Binder design against a fluoroacetyl-CoA-specific thioesterase-like protein

The target is a fluoroacetyl-CoA-specific thioesterase-like domain-containing protein, and the sequence used here may be just one domain of it.

Target sequence: MSLEIGTKATIDYKVLNKDLAANLQISKDDAFPEVFATARMVALMECSAAKMMLPLLKDGELSVGVEVNIKHLAPTLEGDTAISTATFVGMEGKLFKFEIEVVDSGGVIGNGTHTRAIVSNERLMNGAKKRVEK

The binder is a 92-residue minibinder that begins as: DVREQIRKLVEEASKRFGVDAERLLEALEQVTRQYEKLLKRNPSLRLSIDLDAVKLPPDKKGRRRYRIQVEFFLYDEETGIKIRTTILFQLQ

Backbone model:
């Protein structure tokens, strides 16, 4: 099975307390507002593209993100629904290319491009270990 | 049971639209496995699935083609959170 250019996958996701920038601290002194975090919007965008790729995966395979190039254009409060729509726009070699738009109840909150690859999970994990071995 | 839900929907689509049930089941196998794993690890989740098929004009060789839409609705009974995932693809 292959993806047709223009194929779409959409996720409706209610923004939760855990998705707020205020709750995505790296250090104790990080202070971020109580709105939908850019990092969580990117996660949602990746998930919409990855859901489209699920039927293409063989046993032991996963998709992984290669490039993310997005803008976060508007803040979203906890409890609102963020709707991410990924559109397949073609291949670059073996890489799958997507255009993704996210909206909330007030309109567009973000958009951009994303590329993903299919990988063997075992080979990916083994390669990660090899990178740091001496 | 995710697999049983999909099997019944595929059988219905085959009867109503003439889509090849075996090919459609094969196309949905990986996503079926992913949802099976998700529900097993998260017993508070409930899943419902909707499948629609539309017959498209034949290809240049006269082969039958279909546009398939599958919607996965997750509901988490503990949190009340609802997630809808919609996947579109063509099947020949």
């Amino acid at each position: 099975m292959s993806l047709e250019i223009g194929t779409k996958a959409t996720i409706d996701y209610k923004v939760l307390n855990k998705d707020l920038a205020a709750n995505l601290q790296i250090s104790k002194d990080d202070a971020f507002p109580e709105v939908f975090a850019t990092a969580r919007m990117v996660a949602l965008m990746e998930c919409s593209a990855a859901k489209m790729m699920l039927p293409l995966l063989k046993d032991g395979e996963l998709s992984v993100g290669v490039e993310v190039n997005i803008k976060h254009l508007a803040p979203t409060l906890e409890g609102d629904t963020a709707i991410s729509t990924a559109t397949f726009v073609g291949m670059e070699g073996k890489l799958f290319k997507f255009e993704i738009e996210v909206v909330d109840s007030g309109g567009v909150i973000g958009n951009g491009t994303h590329t993903r690859a299919i990988v063997s999970n075992e080979r990916l994990m083994n390669g990660a270990k090899k990178r740091v071995e001496k | 049971d995710v697999r049983e839900q999909i099997r019944k929907l595929v059988e219905e689509a085959s009867k109503r639209f003439g889509v090849d049930a075996e090919r459609l089941l094969e196309a949905l196998e990986q996503v079926t496995r992913q949802y099976e794993k998700l529900l097993k690890r998260n017993p508070s989740l409930r899943l419902s699935i909707d499948l629609d098929a539309v017959k498209l004009p034949p290809d240049k060789k006269g082969r039958r083609r279909y546009r398939i839409q599958v919607e996965f609705f997750l509901y988490d009974e503990e949190t009340g959170i609802k997630i809808r995932t919609t996947i579109l693809f063509q099947l020949q």

The site has two parts. One is the target's N-terminal loop, M1 to I5, and the strand that follows, G6 to Y13. The other is a helical stretch, K51 to L56, running into a loop at L57 to D59.

All structures here are computed, and every verdict rests on predicted interface quality, with no affinity measured. Each candidate makes one or two swaps in the working design, the best so far, and is compared with it. The first working design is the starting sequence, which the model cannot place reliably on the target.

Candidate 1. K82A with Q90K ranks about level with the start. Both positions lie on the binder's third strand. A82 only grazes target D12, and K90 finds no lasting partner. Removing one lysine and adding another further along brings no evident benefit, and the start remains the working design.

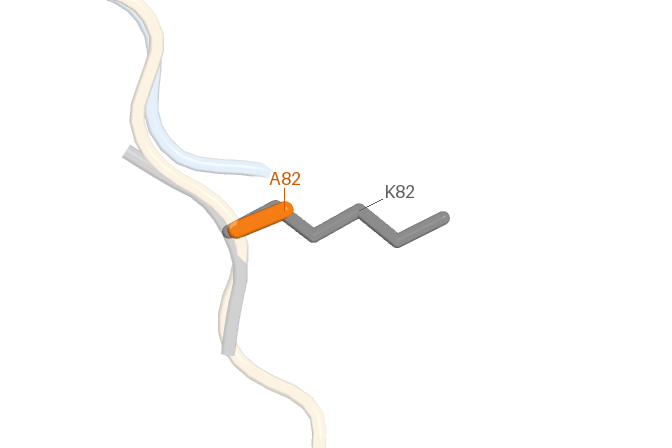
K82A, with the old binder laid onto the new pose and no target residue near enough to draw; close-ups show the old side chain in gray, the new one in orange and target residues in blue. Here and below, any dashes link polar atoms that lie close in one sampled model; some don't hold up in repeat predictions, and the text doesn't count them.

Candidate 2. R33H leaves predicted binding essentially unchanged. The histidine, on the binder's second helix, brushes target D59. It is shorter than arginine and mostly neutral, so it is a modest partner for a carboxylate, but the start has no established contact here to lose. The swap is not kept.

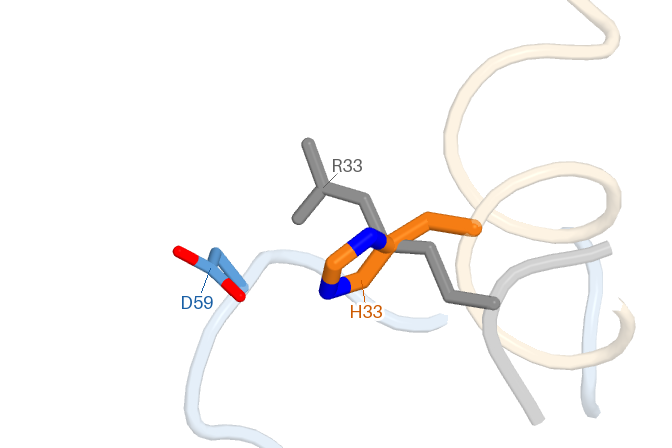
R33H beside target D59.

Candidate 3. F89N ranks lower. It replaces a large aromatic side chain on the third strand with a small polar one. Asparagine offers less hydrophobic surface and generally suits strands less well, which may matter. Neither version has a dependable pose, so contacts cannot explain the drop.

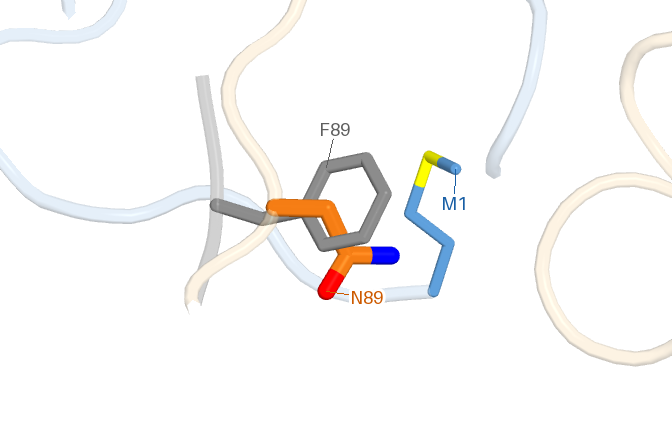
F89N near target M1, with the old binder laid onto the new pose.

Candidate 4. R84K with Q90M makes no real difference to predicted affinity. On the third strand, one swap preserves a positive charge and the other replaces an amide with a flexible hydrophobic chain. The binder's placement stays uncertain, and neither swap is carried forward.

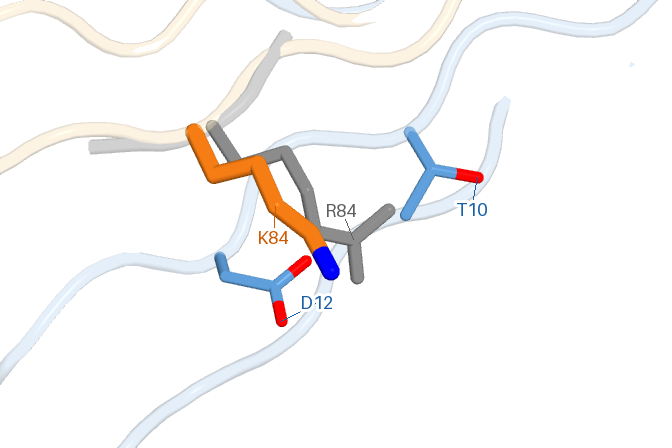
R84K with target T10 and D12.

Candidate 5. L88S ties with the working design. Trading a third-strand leucine for a small hydroxyl side chain leaves the binder without a settled position. A tie between two poorly placed designs says little about what this residue could do in a formed interface.

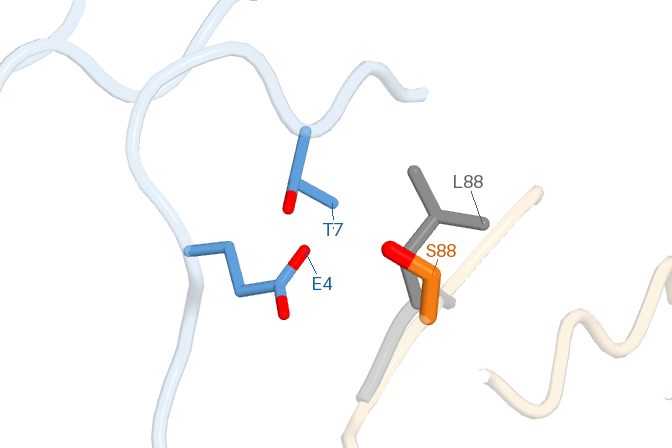
L88S near target E4 and T7, with the old binder laid onto the new pose.

Candidate 6. I83R with F89H gives a poorer predicted binder. Both swaps make hydrophobic positions on the third strand more polar, and there is again no reliable pose to inspect. The result echoes F89N and hints that position 89 prefers a nonpolar residue, although I83R could be responsible as well.

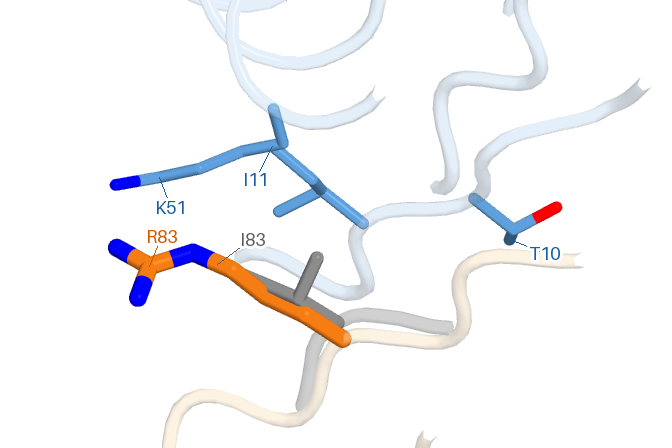
I83R with target T10, I11 and K51, the old binder laid onto the new pose.

Candidate 7. With E77I, the ranking stays about where it was. The swap exchanges an acid for a branched hydrophobic residue in a binder loop. No trustworthy pose emerges, and the starting sequence is still the working design.

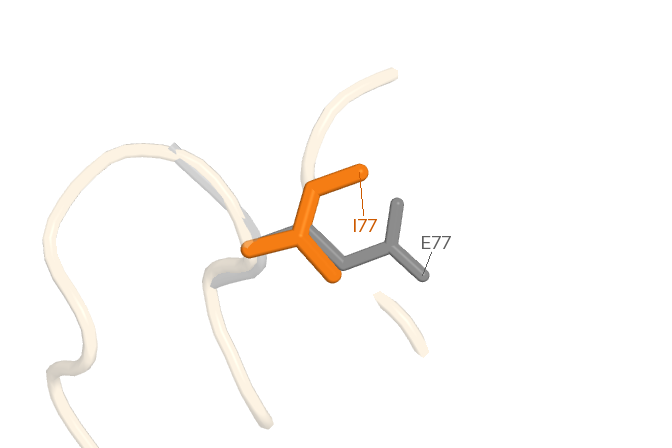
E77I, with the old binder laid onto the new pose and no target residue close enough to draw.

Candidate 8. Q30N with K82R has higher predicted affinity. The binder now takes a defined position against both parts of the site. On the second helix, N30 lies against target P55 and L57 and hydrogen-bonds to their backbone. On the third strand, R82 forms a backbone-to-backbone hydrogen bond with target D12, as neighbouring strands do in a sheet.

The shorter amide of asparagine may suit the spot where the target's helix ends. The bond at position 82 uses no side-chain atoms, so it does not explain a preference for arginine. Neither swap is tested alone, and both enter the working design.

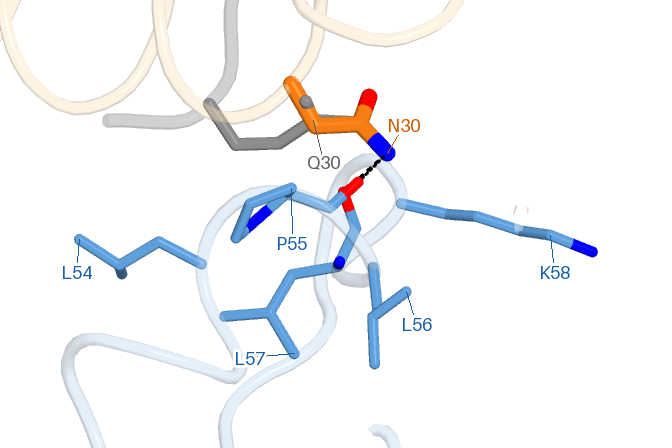
Q30N with target L54, P55, L56, L57 and K58.

Candidate 9. N30E with Q34G weakens predicted binding. In the working design, N30 bonds to the target backbone and Q34 rests on target L54; after the swaps, the pose is no longer dependable. Glutamate cannot donate a hydrogen bond as asparagine does, while glycine removes a side chain and tends to loosen a helix. Either could account for the loss, and both are dropped.

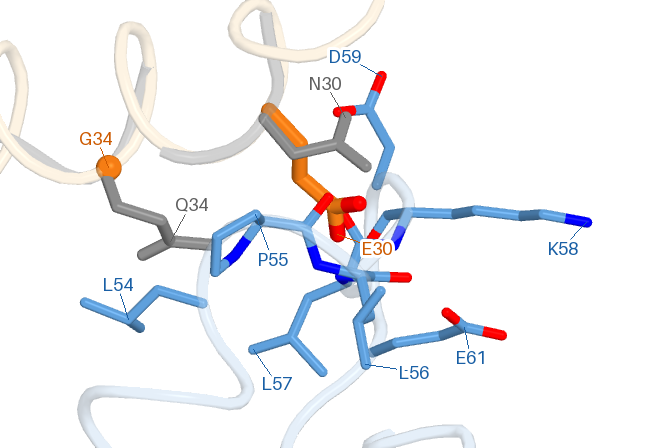
N30E and Q34G, laid onto the earlier design's pose, with target L54 to D59 and E61.

Candidate 10. A27V with L88F ranks below the working design. Position 27, on the second helix, makes only glancing contact with target M1 as either residue. L88 sits against target T7 and makes backbone hydrogen bonds to E4 and T7. F88 touches both residues but loses those bonds, and binder Q34 leaves target L54. The ring may push the strand out of alignment, though A27V cannot be cleared of a role.

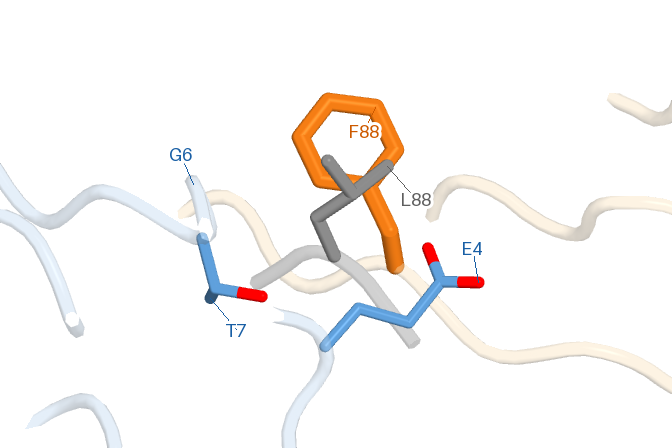
L88F with target E4, G6 and T7.

Candidate 11. Predicted affinity is lower with R84S. The backbone hydrogen bond to target T10 survives. Elsewhere, binder Q34 gains a bond to the backbone of target L57 and binder L88 gains contact with target E4, while binder T85 loses contact with target K51. These mixed changes do not clearly explain the drop, and R84 stays.

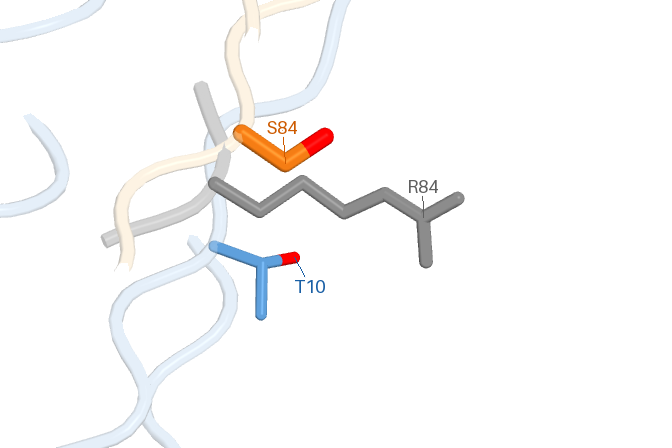
R84S beside target T10.

Candidate 12. R33N with I83L is a far poorer predicted binder. Before the swaps, R33 forms a salt bridge with target D59 and I83 nestles against target I11. Afterwards the model cannot place the binder with confidence. Asparagine lacks the charge and reach for that bridge, and leucine lacks the branching near the backbone that suits isoleucine to strands. Both parts of the interface are altered at once, so the blame cannot be divided.

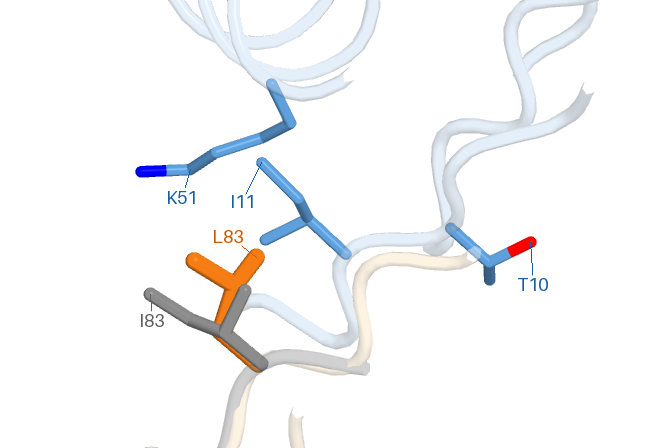
I83L, laid onto the earlier design's pose, with target T10, I11 and K51.

Candidate 13. L74E makes predicted binding much stronger. L74, on the binder's second strand, has no consistent contact with the target. E74 forms a salt bridge with target K51, and binder L88 also gains contact with target G6. This is a single swap, so the gain belongs to it. The likely reason is that an acid now meets a positive charge that leucine could not use. E74 joins N30 and R82 in the working design.

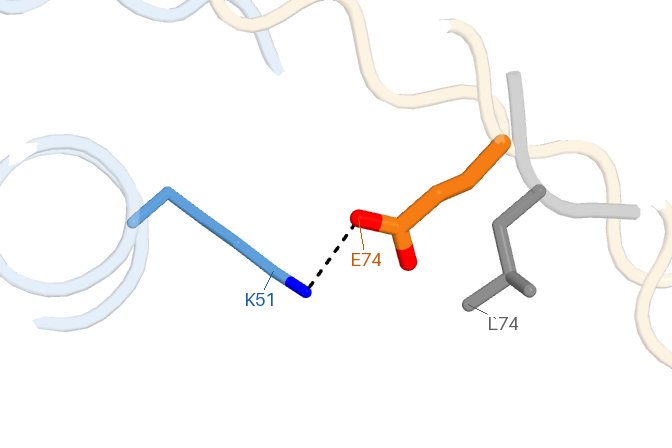
L74E beside target K51.

Candidate 14. Y35L ranks lower. The tyrosine, on the second helix, leans on target L54, whereas leucine keeps no steady contact. The salt bridge from binder K37 to target D59 also disappears. Hydrophobic character alone seems insufficient here; the ring's reach probably helps seat the helix. Y35 is retained.

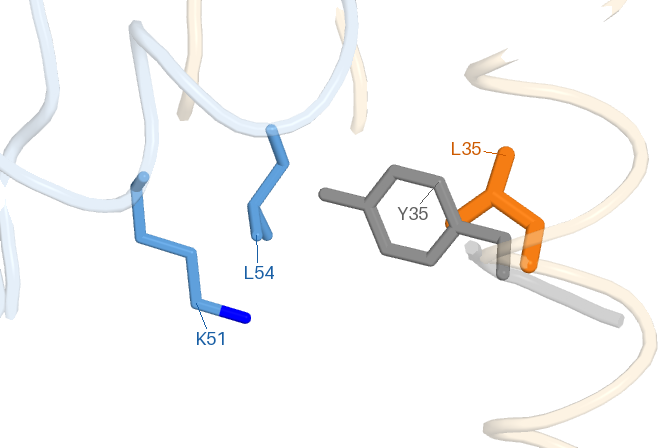
Y35L with target K51 and L54.

Candidate 15. R67G sharply lowers predicted affinity. R67, on the second strand, lies along target E4 and forms a salt bridge with it, and glycine does neither. The losses spread: binder R33 releases target D59, and binder T85 parts from target A9 and M52. This suggests that R67 steadies the whole pose, although glycine may also weaken the binder's own sheet.

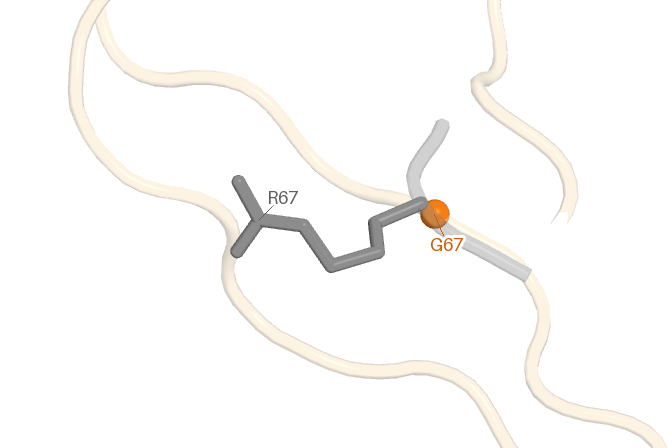
R67G, with the old binder laid onto the new pose and no target residue within drawing range.

Candidate 16. R84T with T86L is on a par with the working design. These third-strand positions keep their backbone hydrogen bonds to target T10 and K8, respectively, and L86 adds side-chain contact with K8. Threonine favors strands more than serine does, which might explain the contrast with R84S, but T86L could also be offsetting a loss. Neither swap is adopted.

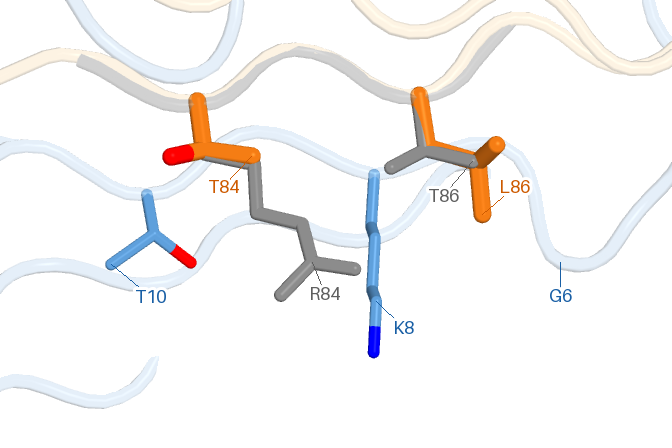
R84T and T86L with target G6, K8 and T10.

Candidate 17. For R33Y with R67K, predicted binding is much weaker. Y33 merely skims target D59, where arginine made a salt bridge. K67 keeps the bridge to target E4 but loses the close side-chain fit. Binder K37 also loses D59, and binder T85 and L88 lose target M52 and G6, respectively. Leaving D59 without either partner is a plausible cause, though lysine may also be an inadequate substitute at position 67.

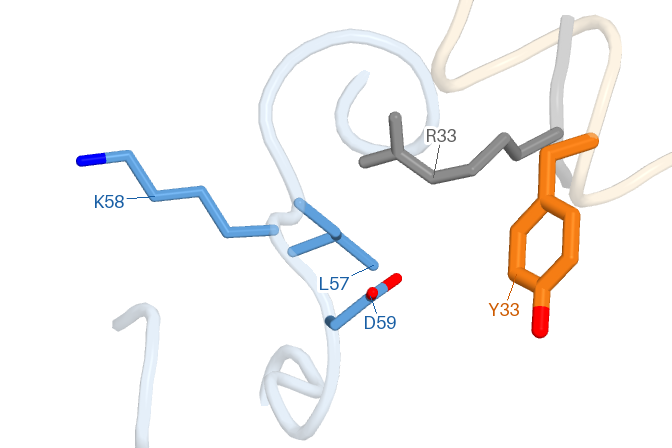
R33Y with target L57, K58 and D59.

Candidate 18. V31W with L88F ranks far lower. V31, on the second helix, fits against target L54 and P55; tryptophan contacts M52 and P55 instead. F88 still touches target G6 but loses the hydrogen bonds to E4 and T7. Binder Q34, T86 and I87 pick up contacts with target P55, K8 and T7, respectively, yet the salt bridges to D59 vanish and binder T85 leaves target A9. The bulky rings seem to shift the binder, and the added contacts do not compensate. F88 loses its backbone bonds in both candidates that carry it, but it is never tested alone.

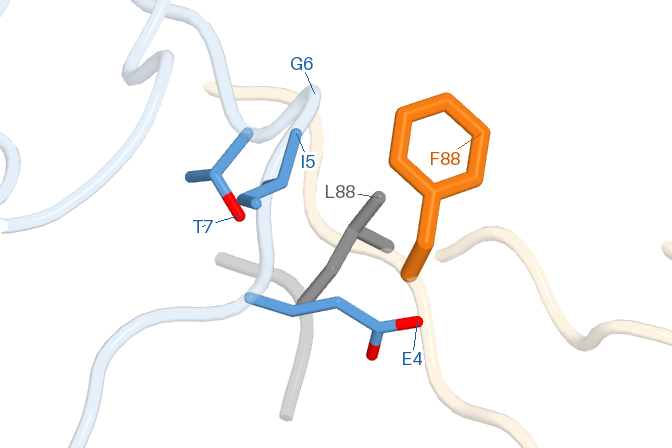
L88F with target E4, I5, G6 and T7.

The best design overall is candidate 13, which carries Q30N, K82R and L74E. It ranks far above the start and has a confident predicted interface.

Final sequence: DVREQIRKLVEEASKRFGVDAERLLEALENVTRQYEKLLKRNPSLRLSIDLDAVKLPPDKKGRRRYRIQVEFFEYDEETGIRIRTTILFQLQ

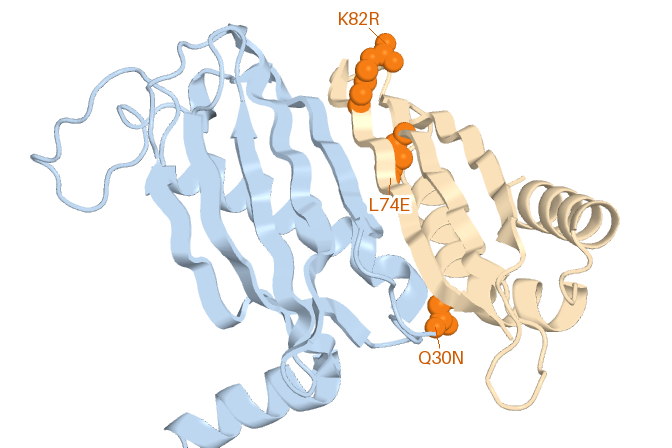
The final complex, with the target in pale blue, the binder in pale orange and side chains that differ from the start as orange spheres.

The predictions favor a binder that pairs a strand with the target's N-terminal segment. The backbones of binder R82, R84, T86 and L88 bond to target D12, T10, K8 and E4, respectively. Between them, binder I83, T85 and I87 cover target I11, A9, K51, M52 and P55, while I81 and F89 meet Y13 and M1 at either end. This strand appears to suit branched, strand-forming residues, with leucine at 88 and a nonpolar residue at 89.

Against target L54, P55 and L57, the favored binder helix offers a short amide at 30, a compact hydrophobic residue at 31, glutamine at 34 and an aromatic ring at 35. Around these contacts, the models favor complementary charges: binder E74 for target K51, R67 for E4, and R33 and K37 for D59. Single swaps give the firmest support to E74, R67 and Y35.

The predictions argue against removing those charges, shrinking Y35, putting serine at 84 or making position 89 polar. With less certainty, because the swaps come in pairs, they also disfavor an acid at 30, glycine at 34 and bulky rings at 31 or 88.